Client: This site poses a mixed chemical problem. Its surface is mostly greasy, built from leucine, methionine, alanine and proline, yet two lysines sit among them. A binder has to cover the grease and also answer the positive charge. The target is a cysteine rich repeat-containing protein from Gammaproteobacteria, possibly just one domain of it, and the binder is a 94-residue minibinder.
Target sequence: MQLAKTATKILCTSLLSFGLIACSGHDPVPESKCGEVVKHAQKVLGAMAPSAGELMSQCKAADDSARGCVMAATKKGALAQCL
Starting binder sequence: SIEEEIAAIIRRRIAEAKAAGKDNEKIKRILEELKNELISFAKSKGLKNVSVIIELIYDDDDGYIVGVLIKVEYEVEEGGSIEKIELNFLYAIQ

Backbone model:
């Protein structure tokens, strides 16, 4: 019996063009990419998103794995669970 | 500061919501109490045009509350003009 991968296949996509292969994990994203991470978080969170300055500060304080989790999130629920 | 006190109230109630586990109805009650507490606090400080908006974030697969977005708005008079303050918070609940 083979288990079909469903929603997790798109979450394994690396925006960095490379990263660790883990379907439950996410490709790590370095602090230098926080500009992209903040823009993505604002897009996902919408009008009630924290300010760009607050998101930048939080992004720089996060580890690479947390930044990767946020970049892979396309919905508010997935993003919230990265925190 | 007022912003720090608001953040402290929010953190305390979020900790209560986290302790409720996957009980959506209890989490909603705690967050309604948070909203009322923030409004009461702001009025006790003389703040004007106070607005508190709470958005629940659900897990798409199981429907449990996994996060919350909170917006607190108010006005202060400073030097003869009105300054609008907007504070936005994001918390995990899981």
């Amino acid at each position: 019996m083979q288990l079909a991968k469903t929603a997790t296949k798109i979450l394994c996509t690396s925006l960095l063009s490379f990263g660790l292969i883990a379907c439950s994990g996410h490709d790590p994203v370095p602090e230098s990419k926080c500009g992209e991470v903040v823009k993505h978080a604002q897009k996902v969170l919408g009008a009630m998103a924290p300010s760009a300055g607050e998101l930048m500060s939080q992004c720089k304080a996060a580890d690479d794995s947390a930044r990767g989790c946020v970049m892979a999130a396309t919905k508010k629920g997935a993003l919230a669970q990265c925190l | 500061s007022i912003e720090e006190e608001i953040a402290a109230i929010i953190r305390r109630r979020i900790a209560e919501a986290k302790a409720a586990g996957k009980d959506n109805e209890k989490i909603k009650r705690i967050l309604e109490e948070l909203k009322n507490e923030l409004i009461s606090f702001a009025k006790s400080k003389g703040l004007k045009n106070v607005s508190v908006i709470i958005e629940l974030i659900y897990d798409d697969d199981d429907g449990y509350i996994v996060g919350v977005l909170i917006k607190v708005e108010y006005e202060v008079e400073e030097g003869g003009s009105i300054e609008k303050i907007e504070l936005n918070f994001l918390y995990a609940i899981q």
How does this binder meet the site?

Consultant: Structures and binding effects alike are computed here; none has been measured. In the model, the binder's Ile53 and Glu55, on its first strand, lie against the target's Met48, and Glu55 also forms a salt bridge with Lys76. Ile57 covers Lys76 and Ala80. In the loop, Asp59 hydrogen-bonds to Gln81 and Asp60 pairs with Lys75. On the second strand, Val66 rests on Gly77 and Gln81, and Leu69 on Leu45, Met48 and Lys76. On the third, Leu90 meets Leu45, Pro50 and Leu83. This is the first reference.

Client: What if a candidate carries histidine in place of Tyr58 and arginine in place of Leu90?

Consultant: Tyr58 only grazes the target's Gly77, while Leu90 sits among Leu45, Pro50 and Leu83. Predicted binding is far weaker, so the reference stays. The model no longer places the binder dependably. A likely reason is that arginine brings charge into a greasy spot.

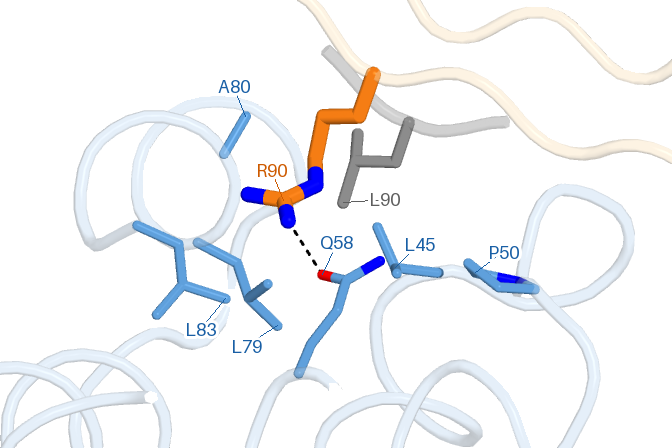
Arginine (orange) in place of the binder's Leu90 (gray), with the target's Leu45, Pro50 and Leu83 in blue. The close-ups each come from a single predicted structure, whose polar contacts are dashed; a bond that most other predictions lack is treated as absent in the text.

Client: Next, tyrosine in place of Asp60, Gly67 and Phe89, plus leucine in place of Ala92?

Consultant: Asp60 holds the target's Lys75; the other three make only light contacts, Gly67 with Ala80, Phe89 with Pro50, and Ala92 with Ala80 and Leu83. This is a far poorer predicted binder, and the reference is kept. No reliable placement emerges. Losing the acid opposite Lys75 may contribute, but four mutations cannot be untangled.

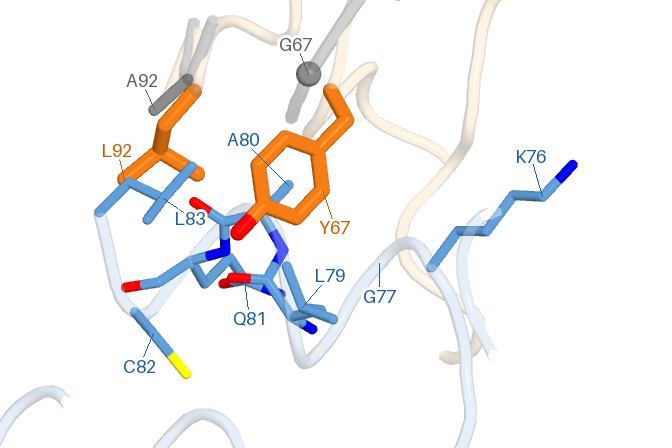
Leucine in place of Ala92 and tyrosine in place of Gly67, laid onto the earlier pose near the target's Ala80 and Leu83.

Client: And methionine in place of Ile53, glutamine in place of Glu55, phenylalanine in place of Leu69 and glycine in place of Ala92?

Consultant: The first three carry real contacts: Ile53 with the target's Met48, Glu55 with Met48 and Lys76, Leu69 with Leu45, Met48 and Lys76. Ala92 merely brushes Ala80 and Leu83. The set is predicted to destabilize the complex severely, and the reference does not change. The binding pose becomes uncertain. Neutral glutamine cannot keep the salt bridge to Lys76, which is probably part of the cost.

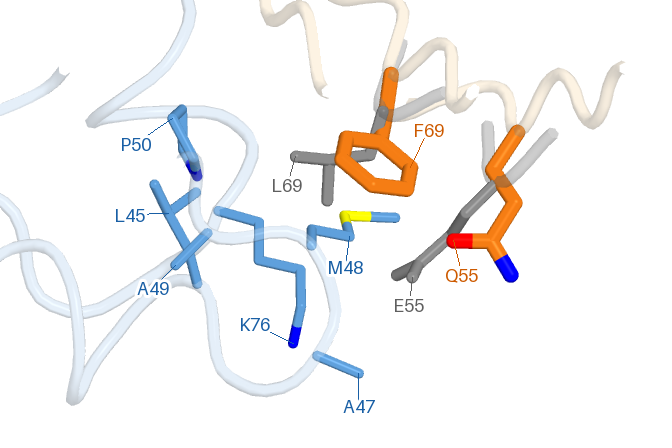
Phenylalanine in place of Leu69 and glutamine in place of Glu55, with the target's Leu45, Met48 and Lys76.

Client: Consider alanine in place of Glu55, proline in place of Asp60, tyrosine in place of Asn88 and valine in place of Phe89.

Consultant: Glu55 and Asp60 pair with the target's Lys76 and Lys75. Asn88 lightly touches Met48, Ala49 and Pro50, and Phe89 touches Pro50. Predicted binding drops far below the reference, which remains in place. Again the model finds no trustworthy arrangement. Both acids facing lysines are gone, a plausible cause, though not an isolated one.

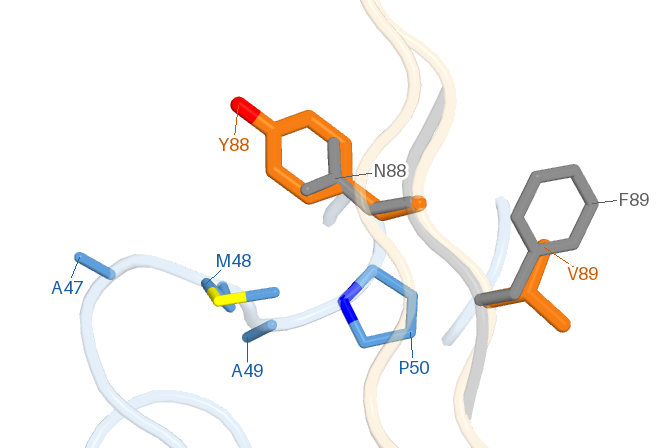
Tyrosine in place of Asn88 and valine in place of Phe89, laid onto the earlier pose near the target's Met48, Ala49 and Pro50.

Client: What about phenylalanine in place of Ile70 and methionine in place of Gln94?

Consultant: Both old residues sit at the margins, Ile70 grazing the target's Met48 and Gln94 grazing Leu83. The candidate is a poorer predicted binder, and the reference holds. Phe70 still only grazes Met48, while Met94 now rests on Gln81. The contacts do not explain the loss.

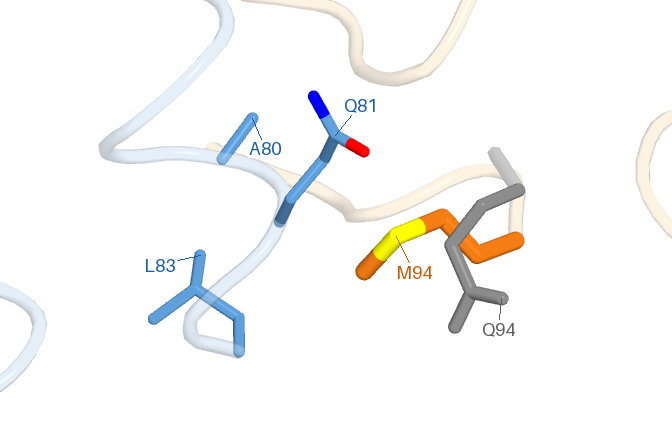
Methionine in place of Gln94, with the target's Ala80, Gln81 and Leu83.

Client: Then leucine in place of Glu55, lysine in place of Tyr58, alanine in place of Leu69 and glutamine in place of Asn88?

Consultant: Glu55 bridges to the target's Lys76, and Leu69 covers Leu45, Met48 and Lys76. Tyr58 and Asn88 have light contacts, with Gly77 and with Met48 to Pro50. Predicted binding is far weaker; the reference stands. The pose is lost. Swapping an acid for leucine and adding a lysine leaves more positive charge near the target's lysines, a likely handicap.

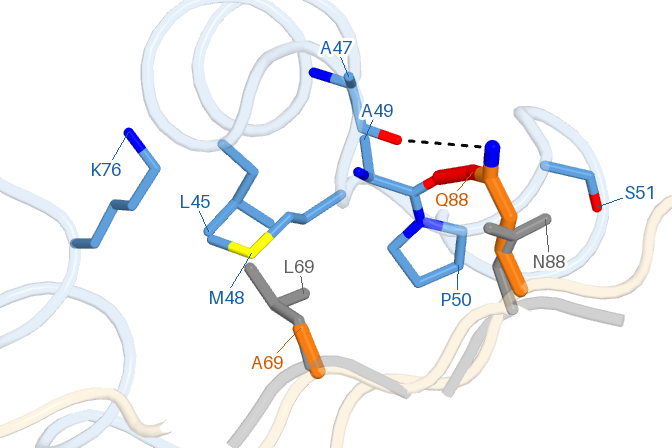
Glutamine in place of Asn88 and alanine in place of Leu69, with the target's Leu45, Met48, Pro50 and Lys76.

Client: A subtler one: leucine in place of both Val66 and Ile70?

Consultant: Val66 packs against the target's Gly77 and Gln81; Ile70 just reaches Met48. The pair is predicted to destabilize the complex greatly, so it is not carried forward. Leu66 keeps Gly77 and its backbone hydrogen-bonds to Gln81. Elsewhere, Ile57 loses Ala80, Asp59 loses its hydrogen bond to Gln81, and Leu90 loses Pro50. The larger side chain at 66 may disturb its neighbours.

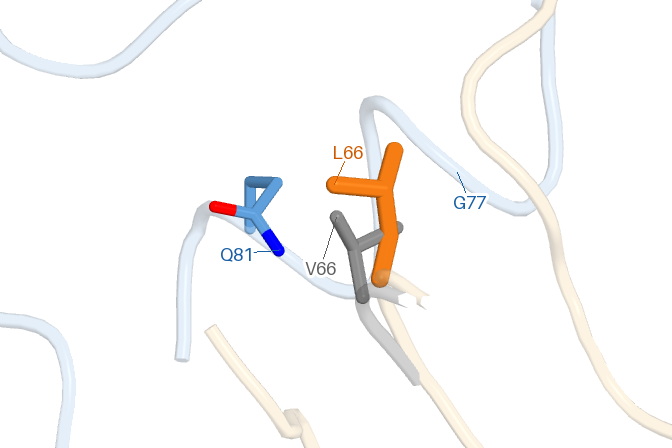
Leucine in place of Val66, with the old binder laid onto the new pose beside the target's Gly77 and Gln81.

Client: Could glutamine in place of Asp60 work, with alanine in place of Gly67?

Consultant: Asp60 holds the target's Lys75 by charge, and Gly67 lightly touches Ala80. This is a far poorer predicted binder, and the reference is unchanged. The model cannot settle on a pose. Glutamine is polar but uncharged, so the lost salt bridge is a reasonable suspect; the mutation at 67 may matter too.

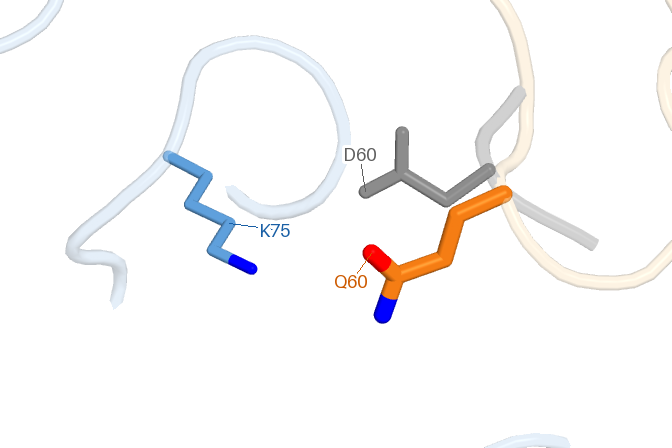
Glutamine in place of Asp60, with the target's Lys75.

Client: And serine in place of Tyr58 with glutamine in place of Asn88?

Consultant: Tyr58 grazes the target's Gly77, and Asn88 grazes Met48, Ala49 and Pro50. Predicted binding is again far weaker, leaving the reference as it was. Yet Gln88 gains contacts: its side chain hydrogen-bonds to the backbone of Ala49 and it packs on Pro50. Ser58 still grazes Gly77, and Ala92 gains Leu83, but Leu90 loses Leu45. That lost greasy contact may cost something, though it hardly explains so large a fall.

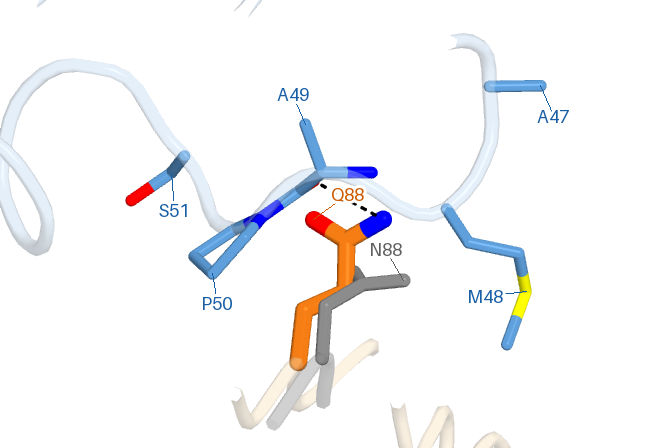
Glutamine in place of Asn88, with the target's Met48, Ala49 and Pro50.

Client: Next, phenylalanine in place of Gly67 and glutamine in place of Lys71.

Consultant: Both old residues touch the target lightly, Gly67 at Ala80 and Lys71 at Met48. The candidate is predicted to bind far more weakly, and the reference survives. No dependable pose remains. Phenylalanine is much bulkier than glycine and may not fit beside Ala80.

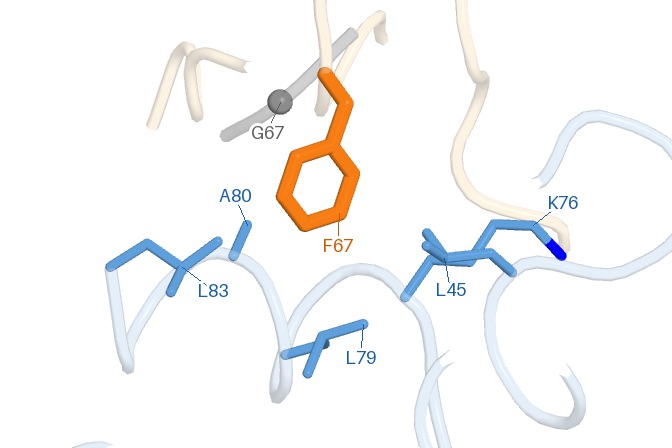
Phenylalanine in place of Gly67, with the target's Leu45, Lys76, Ala80 and Leu83.

Client: Does tryptophan suit position 90, in place of Leu90, alongside valine in place of Ile70?

Consultant: Leu90 packs on the target's Leu45, Pro50 and Leu83, while Ile70 only skims Met48. Predicted binding is far weaker, and the reference stays put. The placement is unreliable. Tryptophan is greasy, so its size is the likelier difficulty.

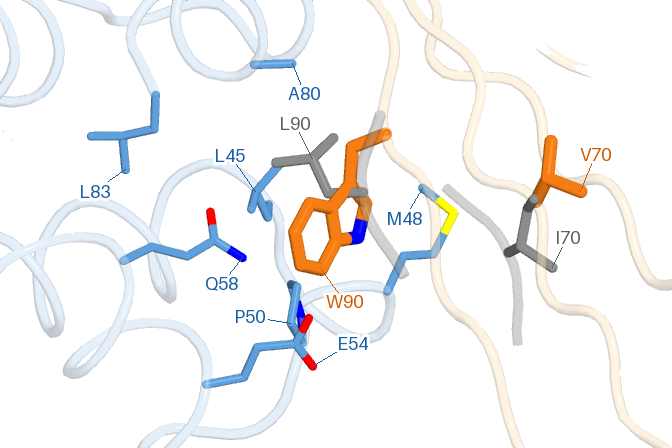
Tryptophan in place of Leu90 and valine in place of Ile70, with the target's Leu45, Met48, Pro50 and Leu83.

Client: What about arginine in place of Glu4 with glutamine in place of Lys71?

Consultant: Glu4, on the first helix, has no steady contact with the target; Lys71 barely meets Met48. This pair is a better predicted binder and becomes the new reference. Arg4 stays out of contact, while Gln71 now packs on Met48. Losing a positive charge near a greasy side chain may help, but the two mutations are not separated.

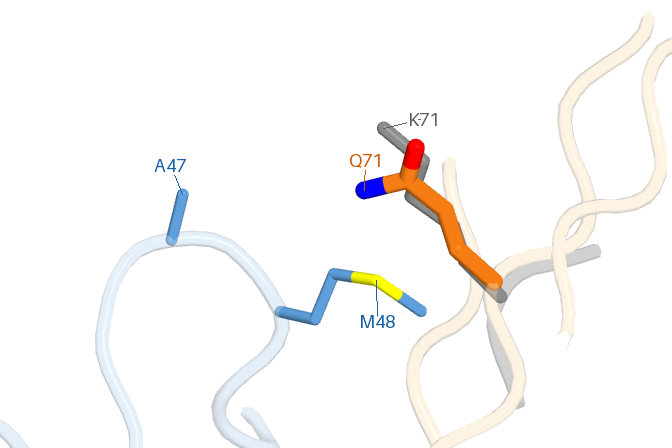
Glutamine in place of Lys71, with the target's Ala47 and Met48.

Client: From there, serine in place of Ile53 and glutamate in place of Asp60?

Consultant: Ile53 packs on the target's Met48, and Asp60 bridges to Lys75. The change is predicted to destabilize the complex, so the reference with Arg4 and Gln71 remains. Glu60 keeps the salt bridge and also packs on Lys75, but Ser53 hardly reaches Met48. Small, polar serine covers less grease, which probably hurts.

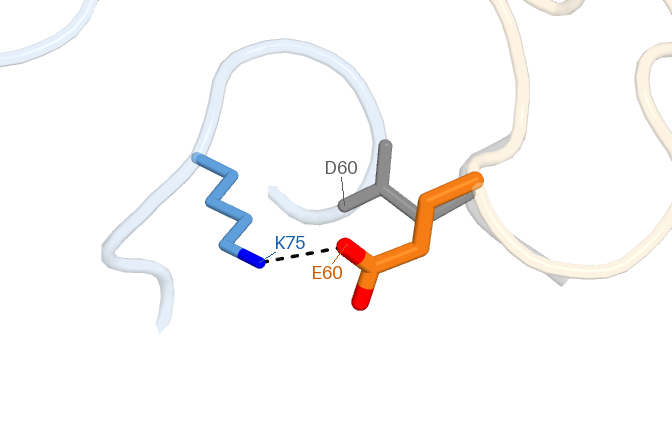
Glutamate in place of Asp60, with the target's Lys75.

Client: Histidine in place of Val66, with tryptophan in place of Asn88?

Consultant: Val66 covers the target's Gly77 and Gln81; Asn88 now packs on Met48. Predicted binding is far weaker, and the reference is retained. The pose dissolves into uncertainty. Both replacements are larger than what they replace, so crowding is possible.

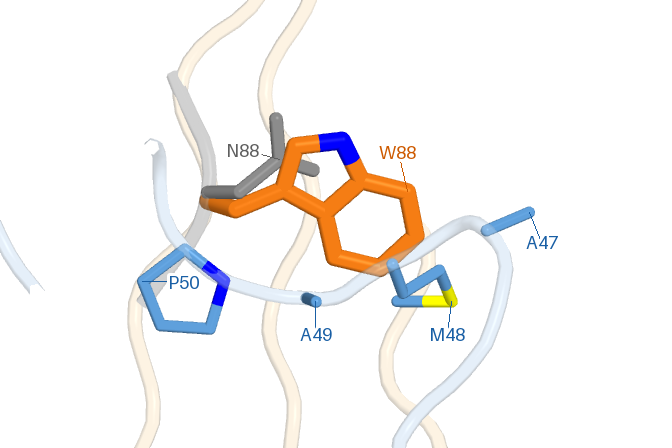
Tryptophan in place of Asn88, laid onto the earlier pose near the target's Met48, Ala49 and Pro50.

Client: Now threonine in place of Ala15, methionine in place of Leu31, asparagine in place of Asp59 and proline in place of Ala92.

Consultant: Ala15 and Leu31 lie on helices without steady target contact. Asp59 hydrogen-bonds to the target's Gln81, and Ala92 packs on Leu83. Predicted binding is stronger, and all four mutations enter the reference. Asn59 keeps the hydrogen bond and Pro92 keeps Leu83. With the listed contacts unchanged, they do not show where the gain arises.

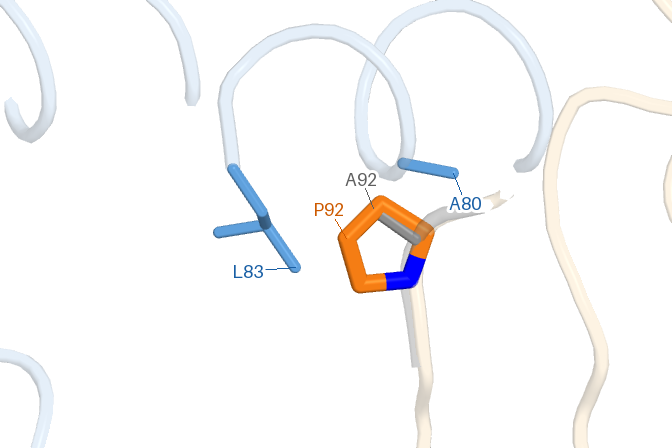
Proline in place of Ala92, with the target's Ala80 and Leu83.

Client: Valine in place of Glu55 and tyrosine in place of Val66?

Consultant: Glu55 packs on the target's Met48 and pairs with Lys76; Val66 packs on Gly77 and Gln81. This is a far poorer predicted binder, and the reference persists. The model offers no firm pose. Valine cannot answer the charge on Lys76, a probable part of the problem.

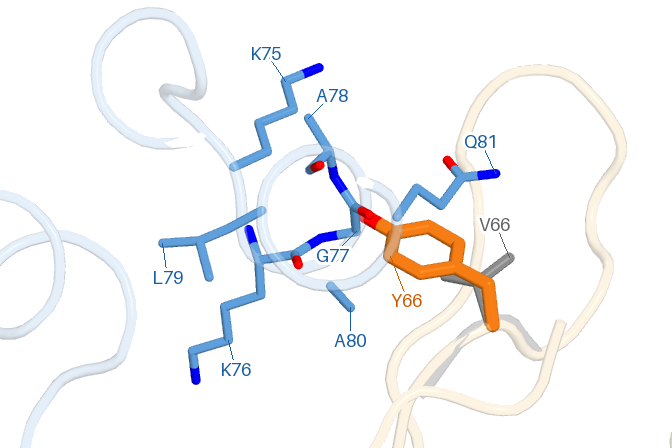
Tyrosine in place of Val66, laid onto the earlier pose near the target's Gly77, Ala80 and Gln81.

Client: Would valine in place of Ile57 and aspartate in place of Asn88 be gentler?

Consultant: Ile57 packs on the target's Lys76, and Asn88 on Met48 and Ala49. The two are predicted to destabilize the complex strongly; the reference is untouched. Confidence in the pose disappears. Aspartate puts a negative charge beside greasy Met48 and Ala49, which may be unfavourable.

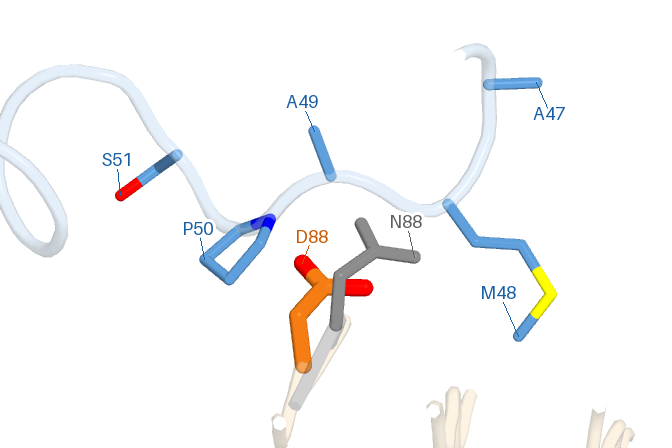
Aspartate in place of Asn88, with the target's Met48, Ala49 and Pro50.

Client: Keep that valine in place of Ile57, but add methionine in place of Gln71, Phe89 and Gln94?

Consultant: Ile57 packs on the target's Lys76 and Gln71 on Met48; Phe89 grazes Pro50, and Gln94 has no steady contact. Predicted binding is weaker, and the reference carries on. Val57 still packs on Lys76, but Met71 only skims Met48. Met89 and Met94 change little. Asn88's side chain gains hydrogen bonds to the backbone of Met48 and Ala49 but stops packing on Ala49, and Leu90 loses Pro50. The lost packing may outweigh those gains.

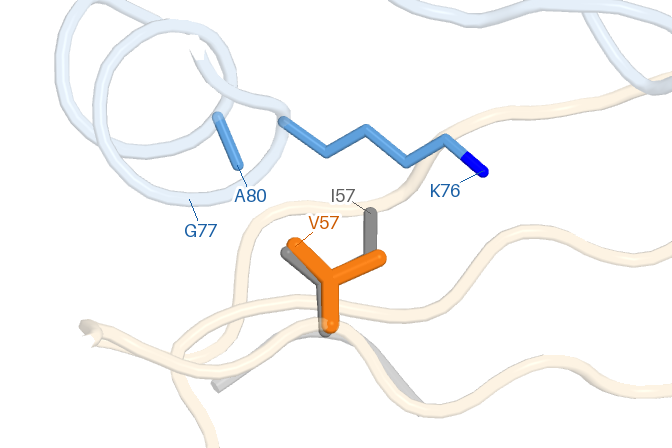
Valine in place of Ile57, with the target's Lys76, Gly77 and Ala80.

Client: And histidine in place of Tyr58 with alanine in place of Leu69?

Consultant: Tyr58 grazes the target's Gly77; Leu69 spans Leu45, Met48 and Lys76. The candidate is a poorer predicted binder, and the reference stays. His58 still grazes Gly77, but Ala69 keeps only Met48, and Glu55 shifts its packing from Met48 to Lys76. Alanine is probably too small to cover what leucine did.

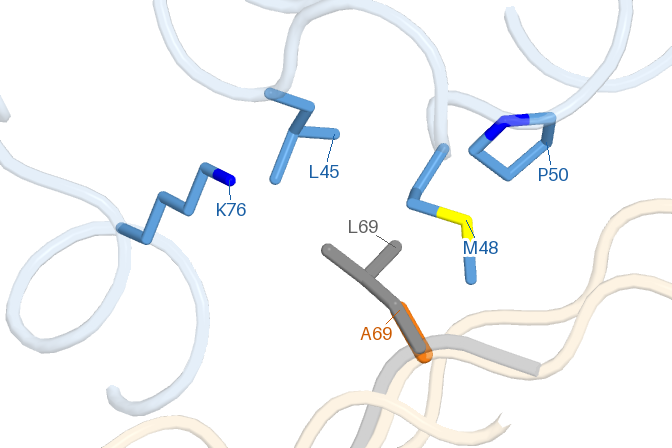
Alanine in place of Leu69, with the target's Leu45, Met48 and Lys76.

Client: Where does that leave the best design?

Consultant: It is the reference with Arg4, Thr15, Met31, Asn59, Gln71 and Pro92, and its predicted binding is far stronger than the start's.
Best design sequence: SIEREIAAIIRRRITEAKAAGKDNEKIKRIMEELKNELISFAKSKGLKNVSVIIELIYNDDDGYIVGVLIQVEYEVEEGGSIEKIELNFLYPIQ

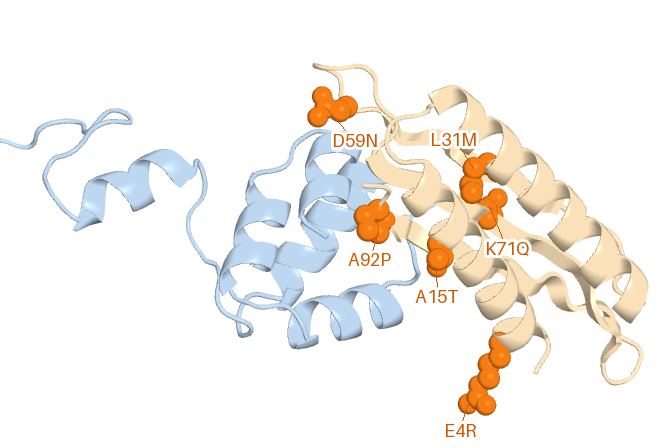
The whole complex, target pale blue and binder pale orange, with side chains that differ from the start as orange spheres.

Client: What does this target want from a binder?

Consultant: The predictions favor a greasy core with acids placed for the lysines. Leu90 and Leu69 cover the target's Leu45 and its neighbours; keep leucine there, since neither larger nor smaller replacements appear in a better candidate. Ile53, Ile57 and Val66 also favor their present greasy side chains. Glu55 should stay acidic for Lys76, and Asp60 for Lys75. Glutamate at 60 keeps that bridge, though its candidate also loses Ile53.

Gly67 is best left small, and Asn88 unchanged, as extra hydrogen bonds near it do not rescue a candidate. Gln71 suits Met48 in the best design, but it also appears in a failing candidate, so it is not sufficient alone. Asn59 and Pro92 are compatible with Gln81 and Leu83. Avoid charge at position 90, bulk at 67 and neutral replacements for the two acids. Every candidate combines mutations, so these are leanings, not isolated effects.